The target is a phage family protein, or possibly one domain of it. Its site combines a strand, a short helix and the loop that follows, with an arginine from another helix alongside.

Target sequence: MNMATQSAARGDDETIEQEIQRKGKTAPRITPADIEAAVRSEWYFTAGEGVAGATGAFPFDGHPGSPLSLLTFCVLVLRNGFTVTGESACASPENFDAEIGRKIARQNAIAKIWPLEGYMLKQRLHDAA

The binder is a nanobody (VHH), starting from: DVQLVESGGGLVQPGGSLRLSCAASGFTFGILLMSWFRQAPGKEREFIGSIKVRTGKIFYAVSEKGRFTISRDNSKNTLYLQMNSLRPEDTAVYYCAALVLRDSYLGTYWGQGTLVTVSS

A model of the two together, with the target as the first chain:
Amino acid sequence: MNMATQSAARGDDETIEQEIQRKGKTAPRITPADIEAAVRSEWYFTAGEGVAGATGAFPFDGHPGSPLSLLTFCVLVLRNGFTVTGESACASPENFDAEIGRKIARQNAIAKIWPLEGYMLKQRLHDAA
Amino acid sequence: DVQLVESGGGLVQPGGSLRLSCAASGFTFGILLMSWFRQAPGKEREFIGSIKVRTGKIFYAVSEKGRFTISRDNSKNTLYLQMNSLRPEDTAVYYCAALVLRDSYLGTYWGQGTLVTVSS
Repeated sequence: MNMATQSAARGDDETIEQEIQRKGKTAPRITPADIEAAVRSEWYFTAGEGVAGATGAFPFDGHPGSPLSLLTFCVLVLRNGFTVTGESACASPENFDAEIGRKIARQNAIAKIWPLEGYMLKQRLHDAA
Repeated sequence: DVQLVESGGGLVQPGGSLRLSCAASGFTFGILLMSWFRQAPGKEREFIGSIKVRTGKIFYAVSEKGRFTISRDNSKNTLYLQMNSLRPEDTAVYYCAALVLRDSYLGTYWGQGTLVTVSS
């Protein structure tokens, strides 16, 4: 399976947020809500669909289970115009599910936003001092 | 949903001609690309060509030898494949496919196919 792994699941973000609130550790920080608010738009396609759309030529072999059909991309456009991508790949064609693939690809794209938002917050706090 | 129904297949003699149709129905507003494929017995599915719906631009497989012509009737959402100078090796199930933009994702839809048999 060519799926990216996360050091922490997205569901764990909400659990950690509850513990942060419970312990009163709420000085300026980036929250899960801030991450979702940063997303302006989201777009999804398989590699095969992307190539077909761009070229008009058919890149997958006419097989529903071709490798290009098993790779799902998510592109998130952030409110400032920056873009991040995430992907999900399925090794076995019989396990492919378009909706699950889109959800995983989105999770992987979201993971890339956290360090970006954290860096920006640190810069803002530095500039305000 | 997009539904694709191929028709026009049948038995034809070598050297003959046949016109296949693919009628699209359902959510046809988002169709970006329509394509023809074929699959001969024991072989992989083979791309024949496609048309970009908005521009009308047509793309043929590199291996296409000019015997097949793709066209489309916008008013009926119908894709055509005109096949001329048919040979026994053209015997295959011919499939229509569409690439469709839905909300924020692309989707690929296939017809069930129509059988073309070229035989004396």

Every structure and binding outcome here comes from computation, not measurement. Residues are numbered sequentially along each chain, not by an antibody scheme.

The first mutant is Tyr105→Glu in CDR3, where the tyrosine lies against target Tyr44 and Arg102. Predicted binding is weaker. The mutant cannot be placed reliably on the target, but a carboxylate seems a poor substitute for nonpolar surface here, even beside an arginine.

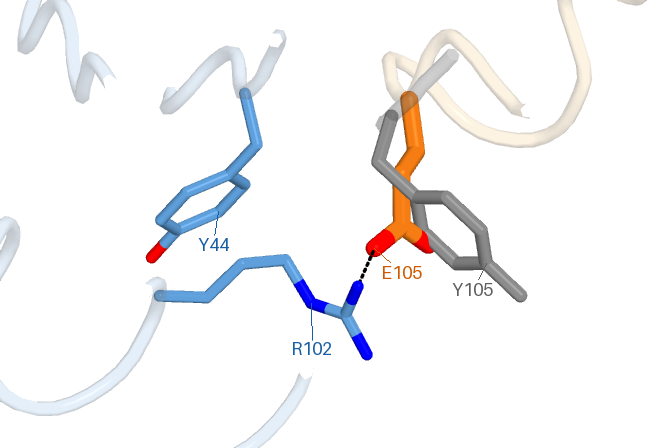
Tyr105→Glu near target Tyr44 and Arg102, with the old side chain gray, the new one orange and target residues blue. In every panel, a dashed line is a polar contact in that particular model; the description keeps to bonds found in a majority of the models.

Phe59→Tyr adds a hydroxyl to a CDR2 ring resting on target Gly56. Predicted binding is about the same, and Phe59 stays. The tyrosine still covers Gly56, so the ring probably does the same job. Binder Leu33 and Ser35 also reach target Phe58, to no evident benefit.

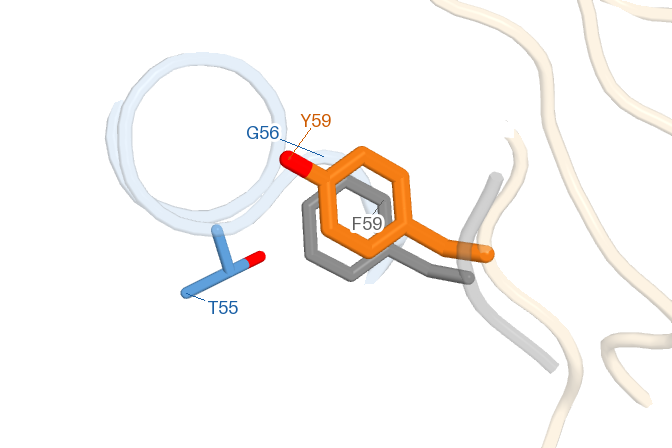
Phe59→Tyr beside target Thr55 and Gly56.

Tyr105→Phe removes the hydroxyl from the ring touching target Tyr44 and Arg102. Predicted binding hardly moves, and the mutation is not kept. Phenylalanine holds Tyr44 but leaves Arg102, while CDR1 gains contact with target Phe58 and binder Lys52 with target Gly56. The hydroxyl appears dispensable.

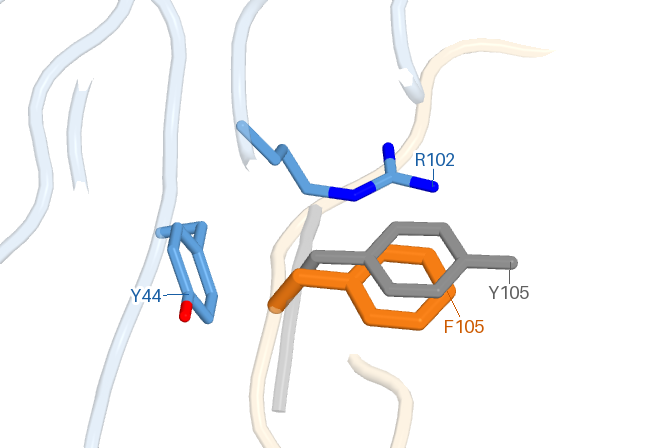
Tyr105→Phe beside target Tyr44 and Arg102.

In CDR1, Leu33→Gly changes a residue that sits on target Ala52 and Gly56, at the end of the short helix. The result is weaker predicted binding, with no dependable model of the complex. Those small target residues probably need the binder to supply a nonpolar side chain, and glycine may also loosen the loop.

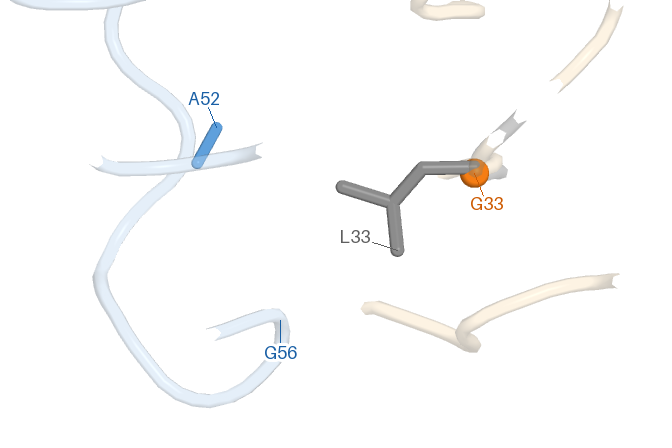
Leu33→Gly with target Ala52 and Gly56.

Thr108→Arg replaces a CDR3 residue that touches target Phe60 and hydrogen-bonds to target Glu49 through both backbone and side chain. Binding is predicted to be weaker, and the arrangement of the chains is uncertain. Although arginine complements the glutamate's charge, it may be too long to reproduce threonine's close hydrogen bonding.

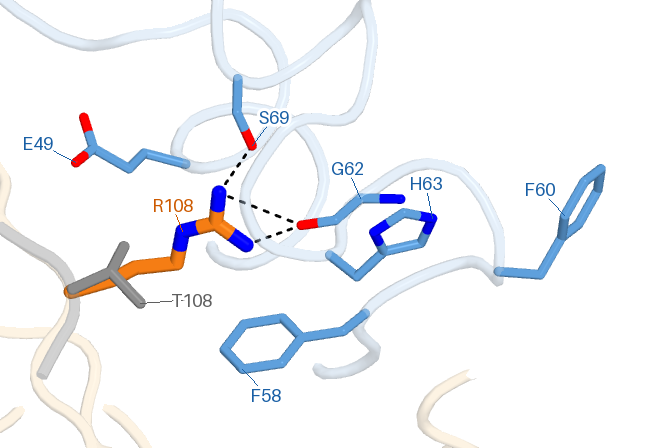
Thr108→Arg among target residues including Glu49, Phe58 and Phe60.

Leu99→Asn/Asp103→Ile alters two CDR3 positions: the leucine contacts target Glu49 and Ala52, and the aspartate only grazes target Trp43. Predicted binding is much weaker, and no trustworthy pose emerges. A polar amide may be unsuited to the leucine's place against the helix, though either mutation could be responsible.

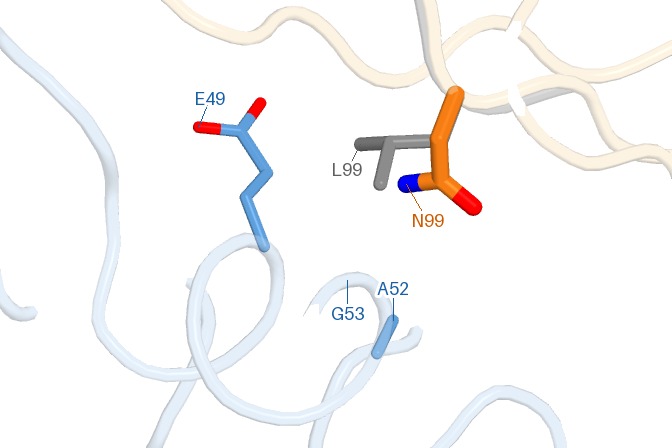
Leu99→Asn with target Glu49, Ala52 and Gly53.

Ser104→Asn falls where the CDR3 backbone hydrogen-bonds to the backbone of target Tyr44. Predicted binding is stronger, and this mutant replaces the start as the working design. Asparagine keeps that bond, adds another to the backbone of target Glu42 and leans on Tyr44. Its longer polar side chain likely fastens the loop to more of the strand. Elsewhere, binder Leu33, Ser35 and Thr108 pick up target Phe58.

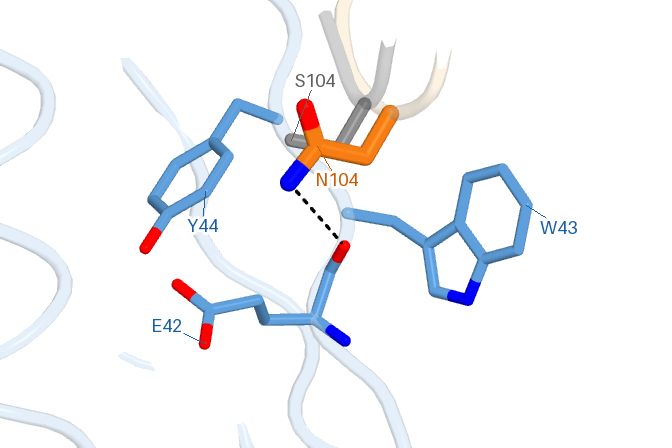
Ser104→Asn along target Glu42, Trp43 and Tyr44.

Phe59→His/Thr108→Arg changes the ring over target Gly56 and the threonine that bonds to target Glu49 and now touches Phe58. Predicted binding is weaker than for the working design. His59 shifts to target Ala57, while Arg108 trades Glu49 for a salt bridge and a hydrogen bond with target Asp61. The CDR1 contacts with Phe58 also go. As arginine alone was unfavorable too, the new salt bridge probably fails to repay the loss of Glu49.

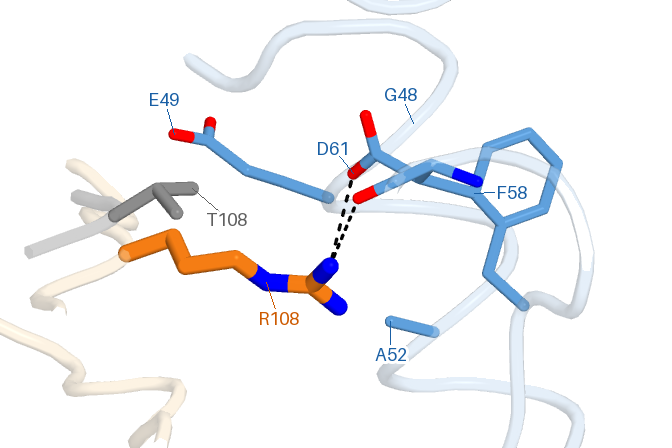
Thr108→Arg among target residues including Glu49, Phe58 and Asp61.

In Leu33→Phe/Tyr105→Phe, the leucine starts out against target Ala52, Gly56 and Phe58, and the tyrosine against target Tyr44 and Arg102. This pair gives far weaker predicted binding. Phe33 meets target Gly53 and Gly56 but neither Ala52 nor Phe58, and Phe105 retains only Tyr44. Since Tyr105→Phe was neutral in the starting design, suspicion falls on position 33, where a rigid ring may fit less well than leucine.

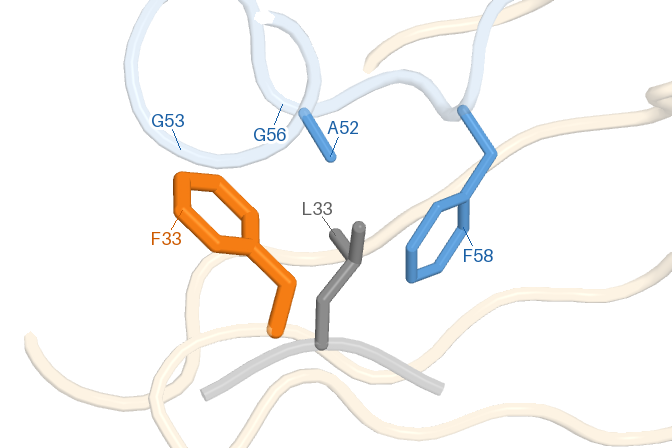
Leu33→Phe with target Ala52, Gly53, Gly56 and Phe58.

Ser35→Arg/Leu99→Thr involves a CDR1 serine next to target Phe58 and the leucine on target Glu49 and Ala52. Predicted binding becomes much weaker, and the complex is too uncertain to read contacts from. A long charged residue may crowd Phe58, and threonine may fall short of the helix, but the effects cannot be separated.

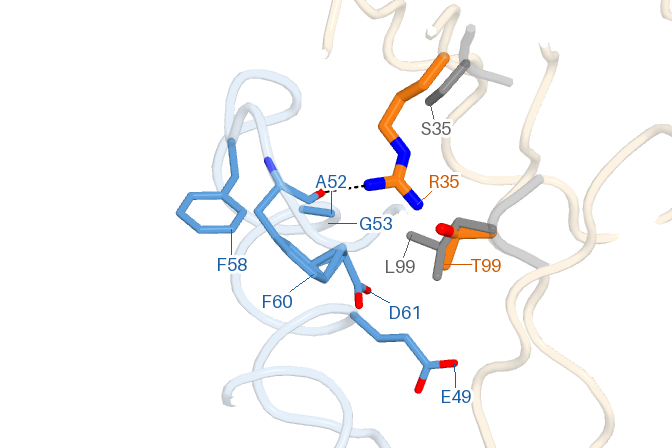
Ser35→Arg/Leu99→Thr near target residues including Glu49, Ala52 and Phe58.

Tyr105→Ile puts a branched aliphatic side chain in place of the ring on target Tyr44 and Arg102. Binding is predicted to be stronger, so Ile105 joins Asn104 in the working design. Isoleucine touches the same two residues. Binder Leu101 now reaches target Trp43, binder Trp110 moves from target Pro64 to Gly62, and binder Thr108 leaves target Phe58. The contacts alone do not explain the gain. Isoleucine may keep a nonpolar surface while its β-branching favors the extended backbone needed to pair with the strand.

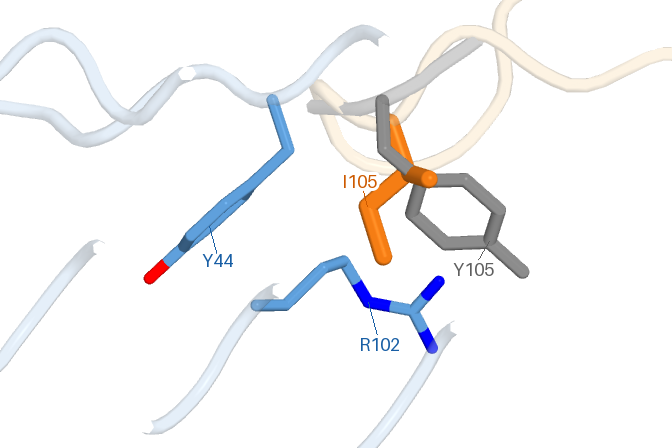
Tyr105→Ile beside target Tyr44 and Arg102.

Next door in CDR3, Leu106→Tyr changes a residue that pairs with the backbone of target Tyr44 and nestles against target Phe45 and Glu49. Predicted binding is far weaker. Tyrosine preserves all those contacts, yet in the framework Phe47 loses target Phe58 and Trp110 loses target Gly62. The larger ring may nudge the body of the nanobody away from the target loop.

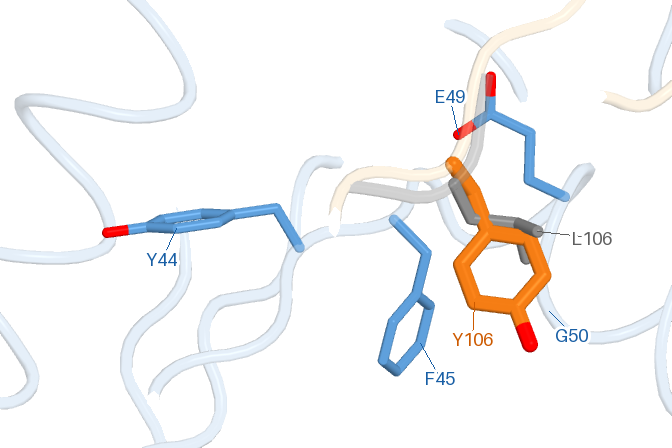
Leu106→Tyr with target Tyr44, Phe45, Glu49 and Gly50.

Leu101→Tyr/Ile105→Leu swaps the CDR3 residues lying on target Trp43 and on target Tyr44 and Arg102, respectively. Much weaker predicted binding follows, without a reliable placement of the binder. Extra bulk at 101 or the loss of β-branching at 105 could disturb the loop, but neither is tested alone.

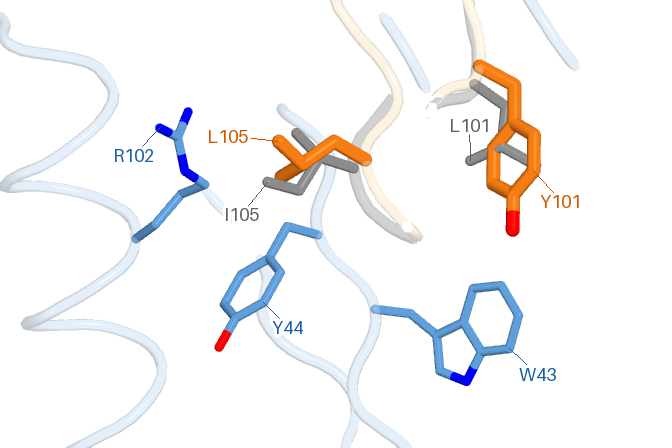
Leu101→Tyr/Ile105→Leu with target Trp43, Tyr44 and Arg102.

Phe59→Gln/Ile105→Tyr replaces the ring on target Gly56 and the isoleucine on target Tyr44 and Arg102. Predicted binding comes out weaker. Gln59 only brushes target Thr55, Gly56 and Ala57. Tyr105 keeps both partners, but binder Leu101 comes off target Trp43. Returning to tyrosine undoes an earlier gain and might account for the result, so the cost of glutamine is unclear.

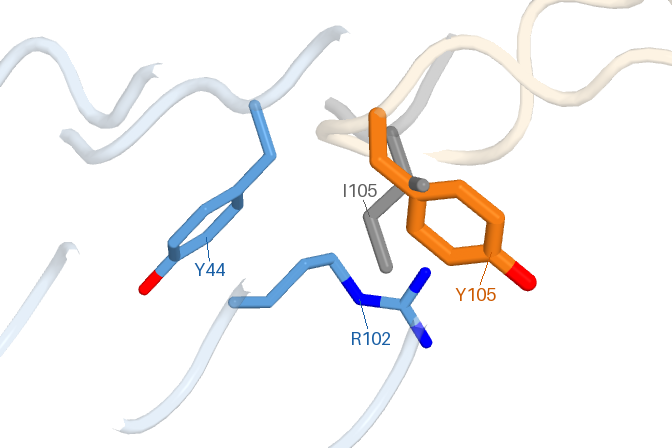
Ile105→Tyr beside target Tyr44 and Arg102.

Leu99→Phe brings an aromatic ring to the position facing target Glu49 and Ala52. The mutant has much weaker predicted binding. Phenylalanine keeps both contacts and adds target Phe58, while binder Leu33 loses Phe58 and binder Trp110 slides from target Gly62 to Pro64. The space seems sized for leucine, with a ring displacing its neighbors.

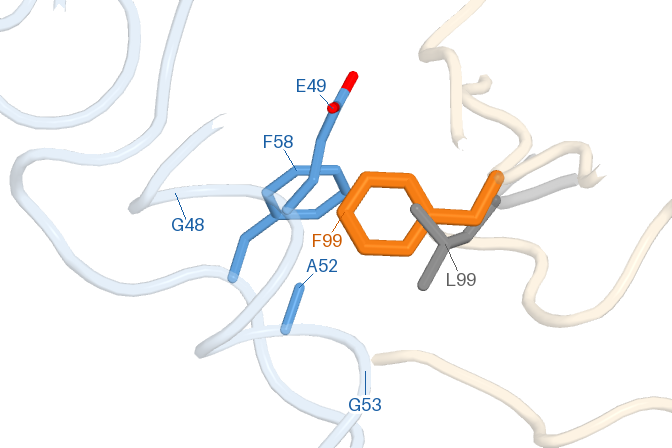
Leu99→Phe among target residues including Glu49, Ala52 and Phe58.

Asn104→Val/Ile105→Trp acts on the stretch beside the strand. The asparagine bonds to the backbones of target Glu42 and Tyr44 and by now touches Trp43, and the isoleucine meets target Tyr44 and Arg102. Predicted binding is weaker by a wide margin. Val104 keeps the Tyr44 pairing, but its side chain cannot bond to Glu42. Trp105 retains both partners, and binder Leu101 loses Trp43. The missing bond and the added bulk may both contribute.

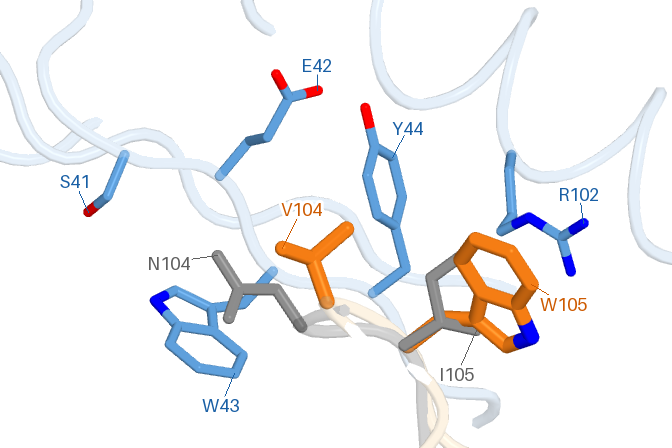
Asn104→Val/Ile105→Trp with target Ser41, Glu42, Trp43, Tyr44 and Arg102.

Lys52→Arg/Gly107→Ser changes a CDR2 lysine that skims target Gly53, Ala54 and Gly56, and a CDR3 glycine just within reach of target Glu49. Predicted binding is stronger, and both mutations enter the working design. Arg52 hydrogen-bonds to the backbone of Gly53, while Ser107 remains marginal to Glu49. Framework Phe37, Arg45 and Trp110 gain target Pro64, although CDR1 lets go of target Phe58 and binder Leu101 of target Trp43. Arginine suits the exposed carbonyls at a helix end, which may explain the gain, but an effect of serine on CDR3 cannot be excluded.

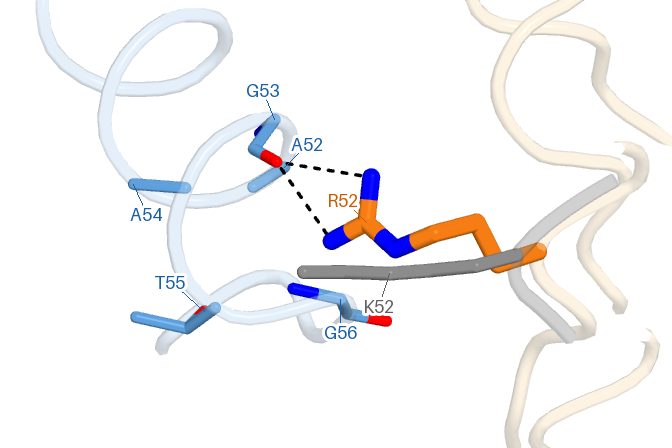
Lys52→Arg beside target Ala52, Gly53, Ala54, Thr55 and Gly56.

The best design of the series carries Lys52→Arg/Ser104→Asn/Tyr105→Ile/Gly107→Ser. Its predicted binding is much stronger than that of the start, and its interface is modelled with confidence.

Final sequence: DVQLVESGGGLVQPGGSLRLSCAASGFTFGILLMSWFRQAPGKEREFIGSIRVRTGKIFYAVSEKGRFTISRDNSKNTLYLQMNSLRPEDTAVYYCAALVLRDNILSTYWGQGTLVTVSS

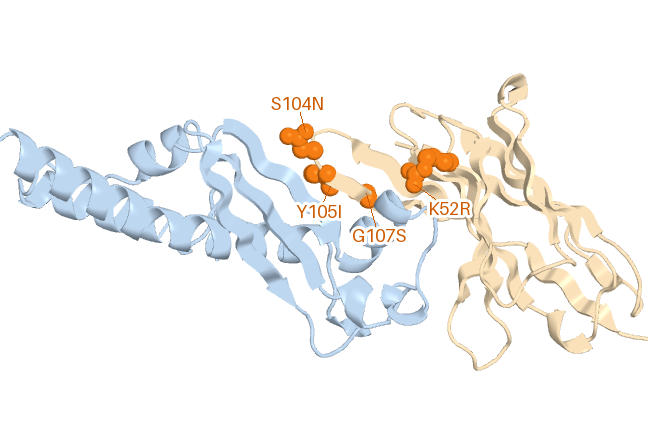
The final complex, with the target pale blue, the binder pale orange and side chains that differ from the start as orange spheres.

Against this target, the predictions favor a CDR3 that pairs with the backbone of target Tyr44 through binder positions 104 and 106. They prefer asparagine at 104, reaching the backbone of target Glu42, isoleucine over an aromatic ring at 105, and leucine at 106. Along the target helix they favor medium-sized aliphatic side chains, binder Leu33 and Leu99, with Thr108 offering a short hydrogen-bonding side chain to target Glu49. At the helix end, either phenylalanine or tyrosine serves at binder position 59, and Arg52 is favored when accompanied by Ser107. Binder Ser50 and framework Phe37, Arg45, Phe47 and Trp110 hold the target loop in the model, though none is varied.

The predictions disfavor glycine at binder position 33, glutamate at 105, arginine at 108, and especially aromatic rings in place of Leu99 or Leu106. A ring at 33 and polar residues at 99 also look unfavorable, but that evidence comes only from double mutants. Overall, close fit and hydrogen bonds to the target backbone appear to count for more than added bulk or a charge placed near its opposite.